Minibinder design against a Frondihabitans immunity protein

Target sequence: MTSQWTVQRFFDEIVPSAVLPAIATLLTPSERASVRIRIVDWEGADVSGETPIGENELMLEVTVLGEACGQYLFAPESVEEFERRFYNGLQDFISESTFGWGQLRGPVLPLSLDES

Starting binder sequence: SKTLLREFFREVARNFPERSSSEVRMLNLIREVYRTTGDETIVKPLMSEFIEVASELKRRREERRRRRQ

Computed backbone of the complex, before any changes:
Amino acid sequence: MTSQWTVQRFFDEIVPSAVLPAIATLLTPSERASVRIRIVDWEGADVSGETPIGENELMLEVTVLGEACGQYLFAPESVEEFERRFYNGLQDFISESTFGWGQLRGPVLPLSLDES
Amino acid sequence: SKTLLREFFREVARNFPERSSSEVRMLNLIREVYRTTGDETIVKPLMSEFIEVASELKRRREERRRRRQ
């Protein structure tokens, strides 16, 4: 199998396995109901499902209660590395958001550098 | 061929892969100002301001994550 991910494949496989579980863990039901998920290019435009993820400028944008956070997508990053990065990023986003200011929600995960 | 704006977003993606709502709004502002004016002299100060804010937020996230460990 090639190591190349497309936007469609990312939505089909990675969003359900990494993104939605983090959202379910870290957000309340009302916050979760407001969630919108997009992948955008450097101009902020939606991209086709066949677009390769290997572009350095593609960003996963997650909006919660009208506030957005983003995670740039990198070709060499493994799914496990992305999962940890997204979880940690969502945790920090919540603590920086108006709706979750100062809160640390959910379990603390080890930084990906300590994988063994 | 690359433009000033695309090179800026490449730098942002490489150095600041995570962003808060305020940073997303700043990037959207930068895009909109460039789209409407085409004027690099107006956009460059906004780019610099973003880098300063993003650098500080990155530092705070790293410190916060270290304290959690």

The target was immunity protein 8 of a polymorphic toxin system from an unclassified Frondihabitans, and the binder was a 69-residue, three-helix miniprotein. Binder helix 1 lay against target Trp42 and Glu57. The following loop and the start of helix 2 made backbone hydrogen bonds along the target strand from Ala68 to Tyr72. Helix 3 presented arginines to a target helix bearing Asp92 and Glu96, and reached the nearby Leu104 and Val108.

All structures and binding changes described here came from computation, not from experiment. Each design was built from the best one so far, called the working design, and compared with it.

Design 1. A13N+R61N+R65T changed binder Ala13, which rested on target Tyr72, and binder Arg61 and Arg65, which formed salt bridges with target Glu96 and Asp92, respectively. The combination was predicted to diminish binding sharply and was dropped. No reliable bound arrangement emerged. Losing positive charge opposite the acidic helix was a plausible cause, but the swaps could not be judged separately.

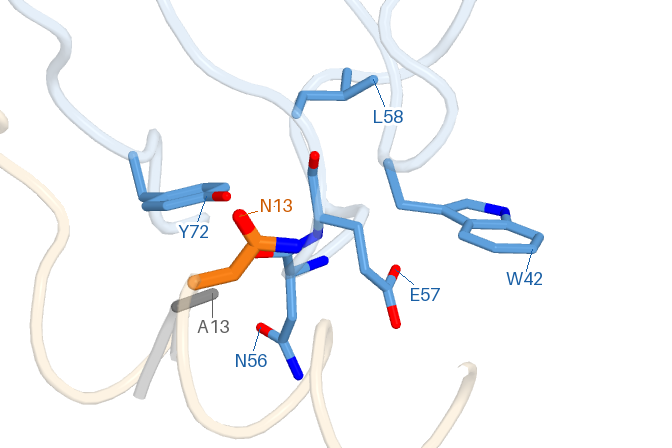
A13N overlaid on the earlier pose, with the old side chain gray, the new one orange, and target residues including Glu57 and Tyr72 blue. In every panel, a dashed line is a polar contact in that particular model; the description keeps to bonds found in a majority of the models.

Design 2. R65E reversed the charge of binder Arg65, which lay against target Asn88 and paired with Asp92. Predicted binding was greatly diminished, so arginine stayed. The binder could not be placed with confidence, but a glutamate here would probably have replaced attraction to target Asp92 with repulsion.

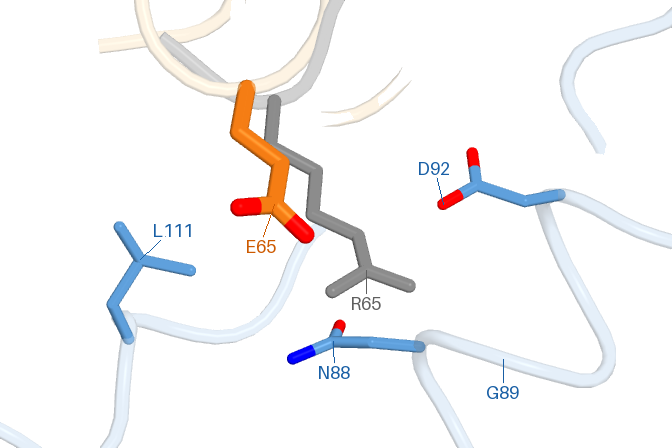
R65E superimposed on the earlier pose, near target Asn88, Asp92 and Leu111.

Design 3. L5M put a more flexible hydrophobic side chain where binder Leu5 touched target Trp42. Predicted binding was essentially unchanged, and leucine was retained. Methionine met the same ring, suggesting that either side chain could cover it.

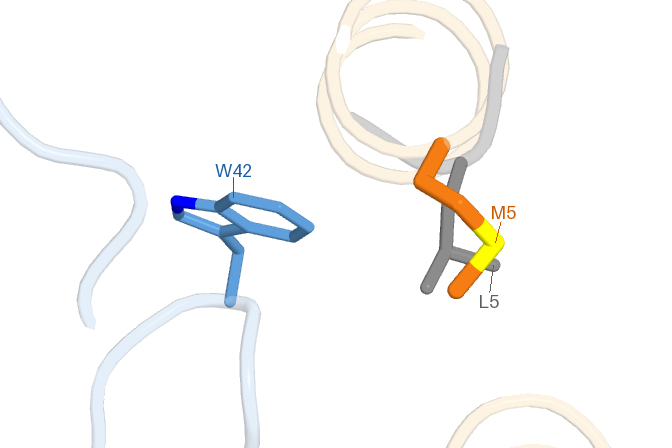
L5M beside target Trp42.

Design 4. L5M+R61K+R65K repeated that swap beside target Trp42 and substituted lysines for the binder arginines paired with target Glu96 and Asp92. This set was predicted to diminish binding severely, gave no dependable pose, and was discarded. Because L5M alone had been neutral, suspicion fell on one or both lysines, which kept the charge but lacked arginine's broad, flat hydrogen-bonding group.

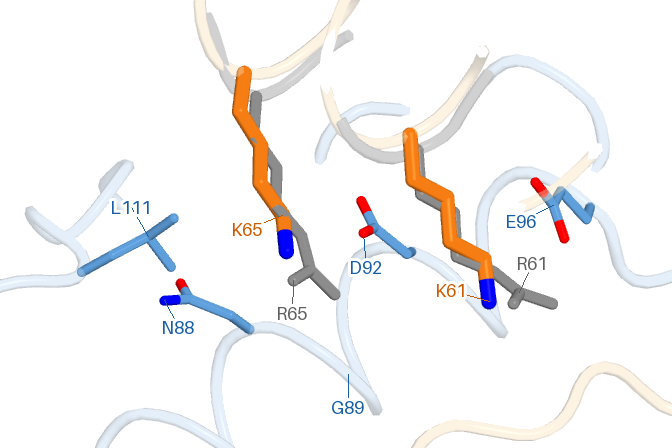
R61K and R65K with target Asn88, Asp92 and Glu96.

Design 5. F9Y added a hydroxyl to binder Phe9, another neighbor of target Trp42. The swap left predicted binding about level and was not adopted. Tyrosine also reached target Asp41, Glu57 and Tyr72, while binder Arg19 and Arg31 gained hydrogen bonds. The extra contacts may merely have offset the cost of taking polar groups out of water.

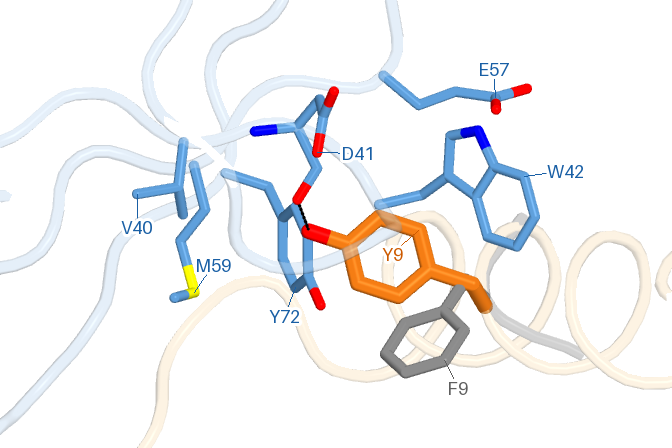
F9Y among target Asp41, Trp42, Glu57 and Tyr72.

Design 6. R6M removed the charge of binder Arg6, which leaned on target Trp42 and formed a salt bridge with Glu57. Little change in binding was predicted, and arginine remained. Methionine preserved the tryptophan contact without the bridge, and binder Arg19 stopped packing against target Gly70. Covering the ring seemed to matter more than charge here.

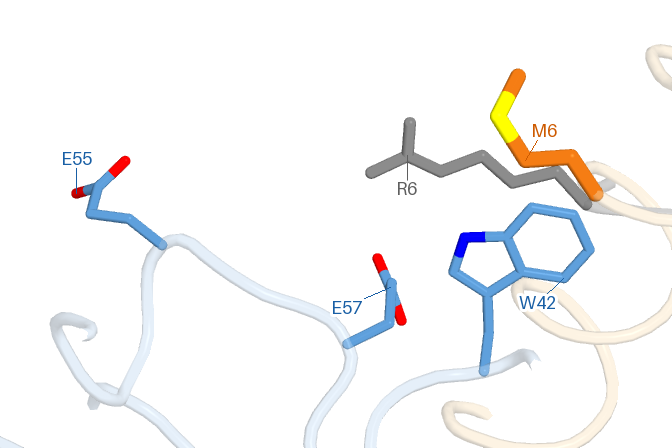
R6M near target Trp42, Glu55 and Glu57.

Design 7. R65S cut binder Arg65, the partner of target Asn88 and Asp92, down to a small polar residue. It was predicted to diminish binding and was rejected. Serine made no consistent contact with the target. The setback was milder than with glutamate, as would fit losing an attraction without adding a repulsion.

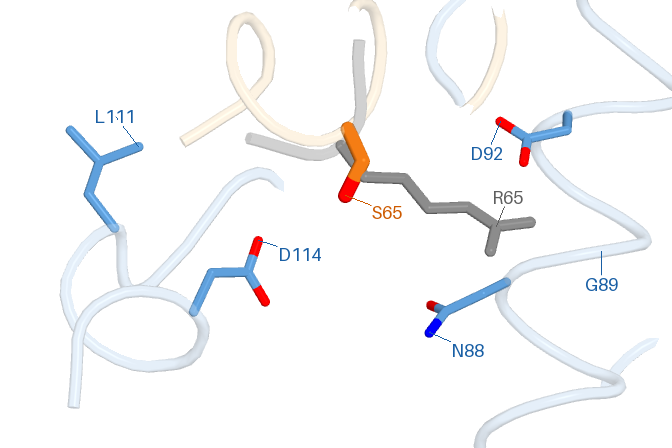
R65S with target Asn88, Asp92 and Leu111.

Design 8. R68W replaced binder Arg68, which paired with target Asp92 and touched Leu104 and Val108. Tryptophan was predicted to boost binding and entered the working design. It gave up the salt bridge but kept the hydrophobic contacts and added target Gln91 and Ser95, so a broad ring probably suited this partly nonpolar patch. Elsewhere, binder Glu18 settled against target Gly89 and Asp92, and binder Ser20 gained a hydrogen bond to target Glu96.

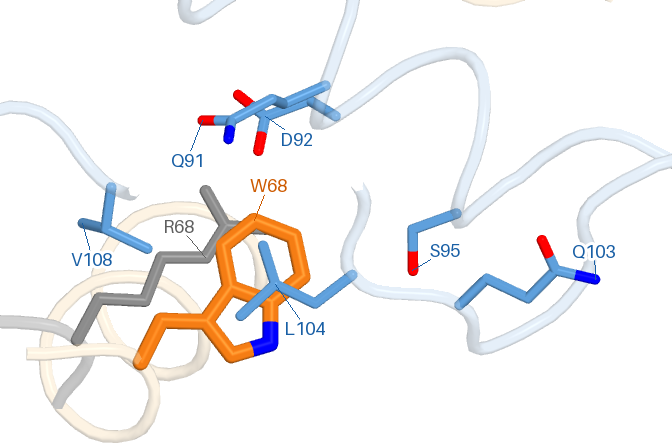
R68W among target Gln91, Ser95, Leu104 and Val108.

Design 9. R14W+P17Y+R64L altered binder Arg14, which grazed target Phe74; binder Pro17, whose backbone bonded to target Tyr72; and binder Arg64, which paired with target Asp92 and Glu96. Together they were predicted to diminish binding greatly, and none was kept. With no trustworthy pose, a loosened loop, lost salt bridges and added bulk all remained possible explanations.

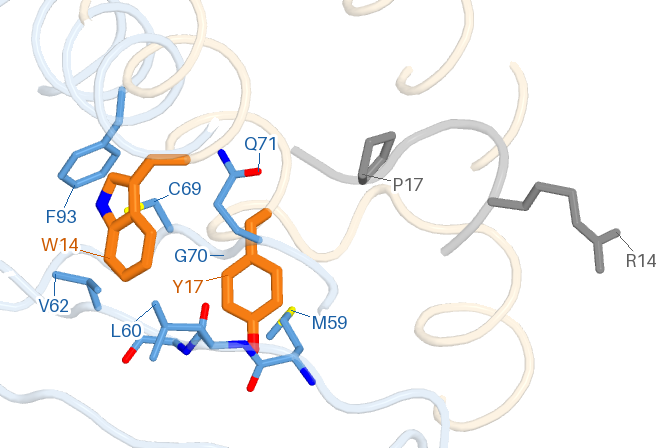
P17Y and R14W laid onto the earlier pose, with target Met59, Cys69, Gly70 and Gln71.

Design 10. K2V introduced a short, branched residue at binder Lys2, which touched target Trp42 and formed a salt bridge with Glu43. Lysine stayed, since valine was predicted to diminish binding steeply. Its contacts could not be established, but it presumably lacked the reach and charge to engage that target loop.

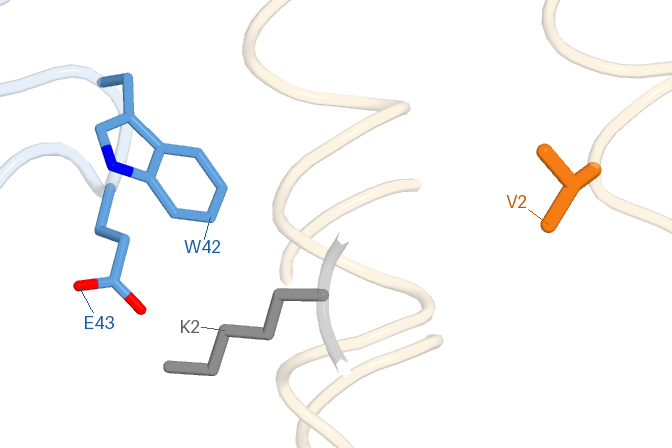
K2V placed on the earlier pose beside target Trp42 and Glu43.

Design 11. F9Y+P17V+R65M changed binder Phe9 on target Trp42, binder Pro17 alongside target Tyr72, and binder Arg65, which now bonded to target Asn88, Gln91 and Asp92. Modelled binding was heavily diminished, and the working design stood. The pose was uncertain. Losing binder Arg65 was a likely contributor, given the single swaps there, though P17V could also have played a part.

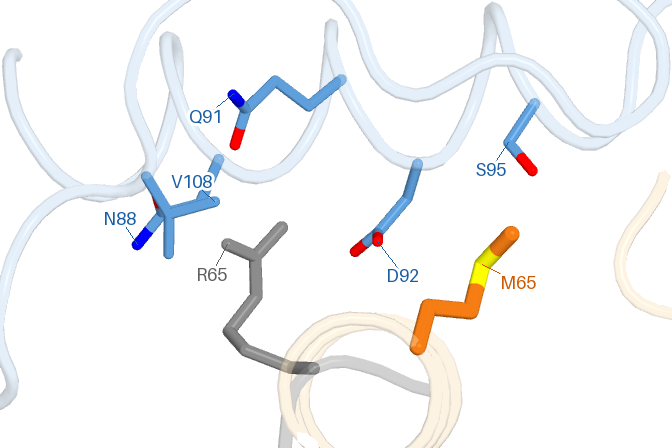
R65M overlaid on the earlier pose, near target Asn88, Gln91 and Asp92.

Design 12. E18R reversed the charge of binder Glu18, which touched target Gln71, Gly89 and the similarly charged Asp92. The reversal was predicted to diminish binding and was set aside. Arginine paired with target Asp92 but left Gln71; binder Arg64 gained a hydrogen bond to target Ser95, while binder Ser20 lost its own to target Glu96. The new bridge may have added little at an aspartate already served by helix 3.

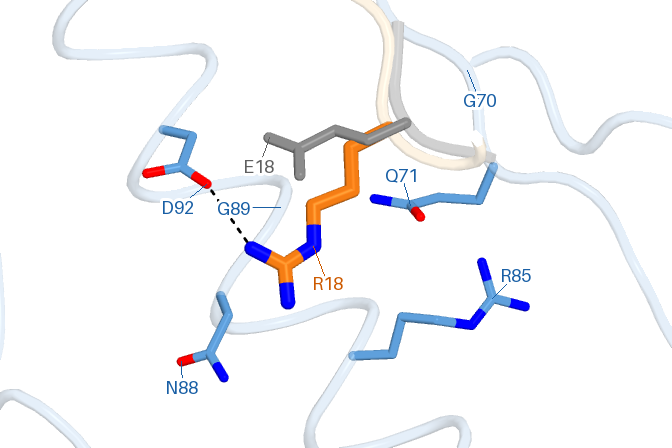
E18R with target Gln71, Arg85, Gly89 and Asp92.

Design 13. S21Y+R31S+W68S replaced binder Ser21, bonded to target Glu67 and Ala68; binder Arg31, bonded to the backbone of target Trp42; and binder Trp68, seated on the patch around target Leu104. The swaps were predicted to diminish binding by a wide margin and were abandoned. Binder Tyr21 kept the backbone bond to target Ala68, but binder Ser31 only brushed target Glu43, and binder Ser68 retained just target Val108. Either shortened side chain could have accounted for the loss.

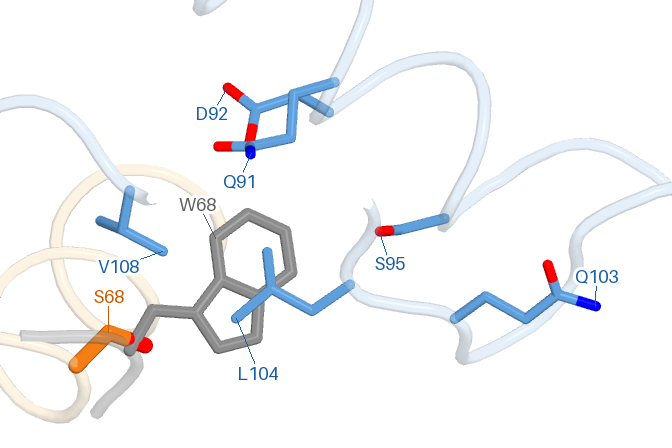
W68S near target Gln91, Ser95, Leu104 and Val108.

Design 14. A13E placed a longer, acidic side chain at binder Ala13, next to target Tyr72. Computed binding was diminished, so alanine remained. Glutamate also reached target Phe74, and binder Arg6 packed against target Glu57, but binder Ser20 lost its hydrogen bond. Extra bulk or negative charge near target Glu57 may have outweighed the added packing.

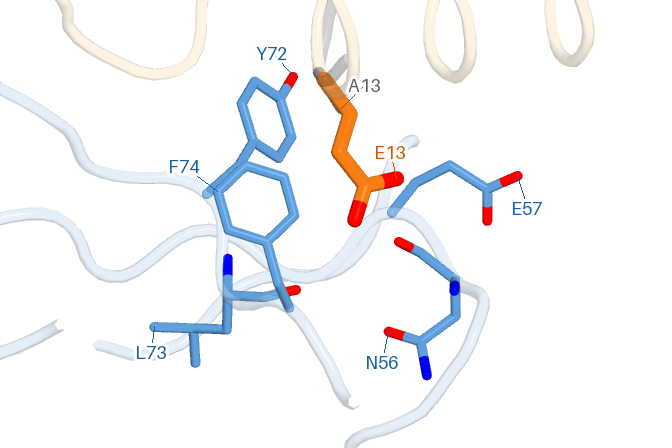
A13E among target Glu57, Tyr72 and Phe74.

Design 15. R6V shortened binder Arg6, still in contact with target Trp42 and Glu57. Valine was predicted to diminish binding drastically and went no further. No convincing complex was obtained. Since methionine had been tolerated in the starting binder, lost charge alone seemed insufficient; valine's short reach or poorer fit in a helix was the likelier reason.

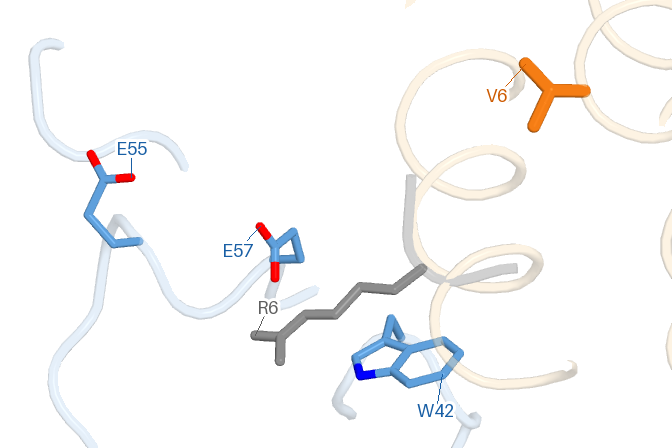
R6V superimposed on the earlier pose, with target Trp42, Glu55 and Glu57.

Design 16. E18Y set an aromatic ring where binder Glu18 met target Gln71, Gly89 and Asp92. This swap was predicted to diminish binding and was not retained. Tyrosine kept those neighbors and added packing and a hydrogen bond with target Phe93. However, binder Lys2 lost its salt bridge and binder Ser20 its hydrogen bond, suggesting that accommodating the ring disturbed the wider fit.

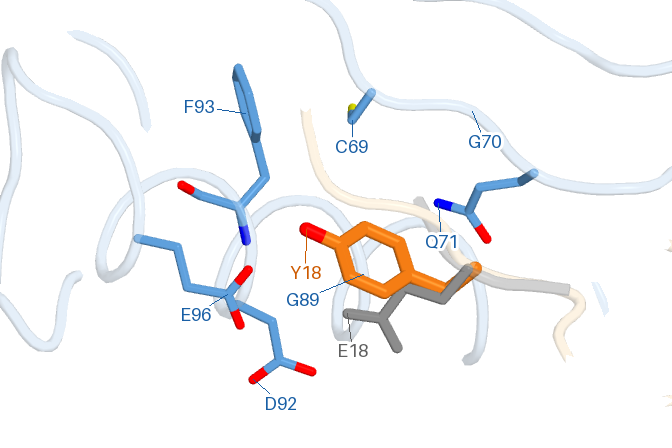
E18Y with target Gln71, Gly89, Asp92 and Phe93.

Design 17. R19L exchanged binder Arg19, which lay against target Gly70 and Tyr72 and shared a backbone hydrogen bond with that glycine. Leucine was predicted to boost binding and joined the working design. The backbone bond and tyrosine contact survived, and binder Ala13, Ser21 and Arg64 added contacts with target Glu57, Ala68 and Glu96, respectively. A compact hydrophobic residue probably suited the aromatic surface better. The hydrogen bond from binder Ser20 disappeared here too, so its loss alone was unlikely to explain the earlier setbacks.

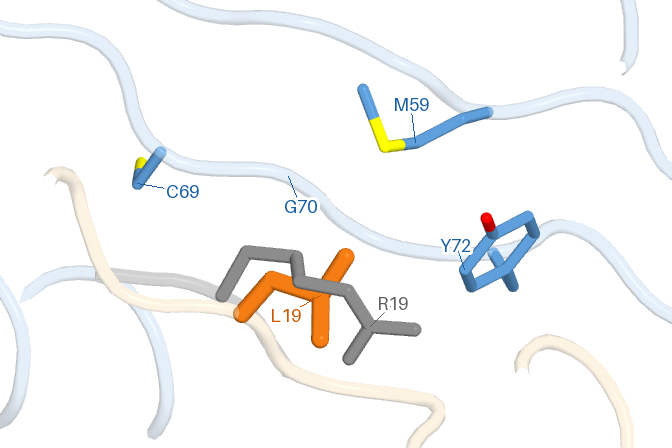
R19L beside target Met59, Gly70 and Tyr72.

Design 18. A13G+E18D+S20G trimmed binder Ala13, on target Glu57 and Tyr72; binder Glu18, against target Gln71 and Asp92; and binder Ser20, which skimmed target Ala68 and Glu96. Predicted binding was boosted, and all three swaps were carried forward. Binder Asp18 formed a salt bridge with target Arg85, while the glycines made only faint contact. Binder Arg65 gained a hydrogen bond to target Asn88, and binder Ser21 lost one to target Ala68. Trading an acidic neighbor for a basic one plausibly helped, although no design isolated E18D.

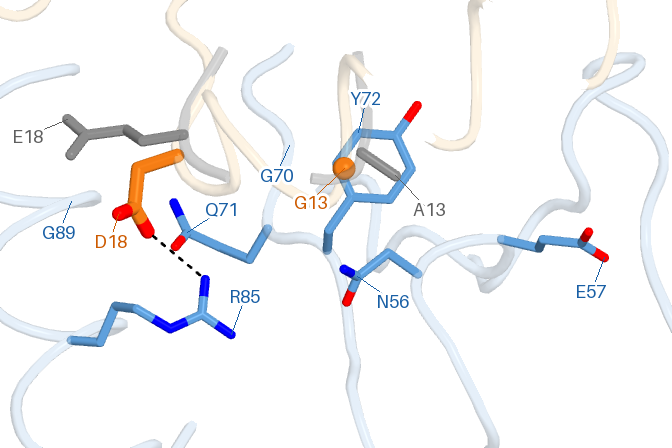
E18D and A13G with target Glu57, Gln71, Tyr72 and Arg85.

Design 18 was the best overall. It carried A13G+E18D+R19L+S20G+R68W, which together were predicted to boost binding greatly over the start, with a confidently modelled interface.

Final binder sequence: SKTLLREFFREVGRNFPDLGSSEVRMLNLIREVYRTTGDETIVKPLMSEFIEVASELKRRREERRRRWQ

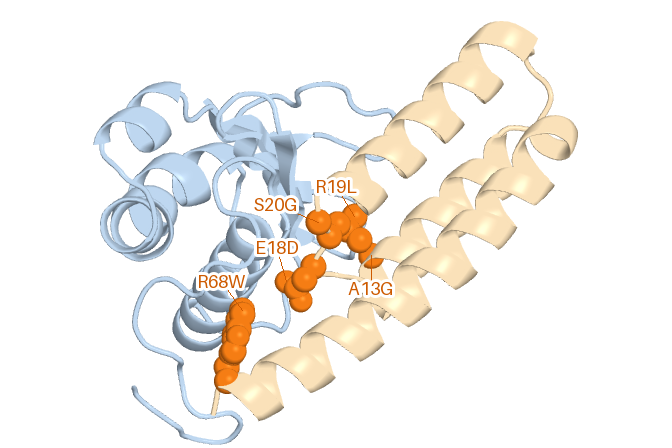
The final complex, with the target pale blue, the binder pale orange, and side chains that differ from the start shown as orange spheres.

The predictions favored a binder that met the target's acidic helix with arginines. The evidence was strongest for binder Arg65, opposite target Asn88, Gln91 and Asp92; binder Arg61 and Arg64 also formed salt bridges but were changed only in combinations. Beside them, binder position 68 did best with tryptophan over target Leu104 and Val108.

Along the target strand, the preferred binder loop kept backbone bonds from positions 17 and 19, with leucine at 19 against target Tyr72. Aspartate at binder position 18, facing target Arg85, was favored in company with glycines at 13 and 20. Around target Trp42, the favored binder supplied hydrophobic residues at 5 and 9, lysine at 2, a long side chain at 6, and Arg31 reaching the target backbone.

The predictions argued against valine at binder positions 2 and 6, glutamate at 13, bulky residues at 18, and giving up arginine at 65. Added contacts alone were an unreliable guide to predicted binding.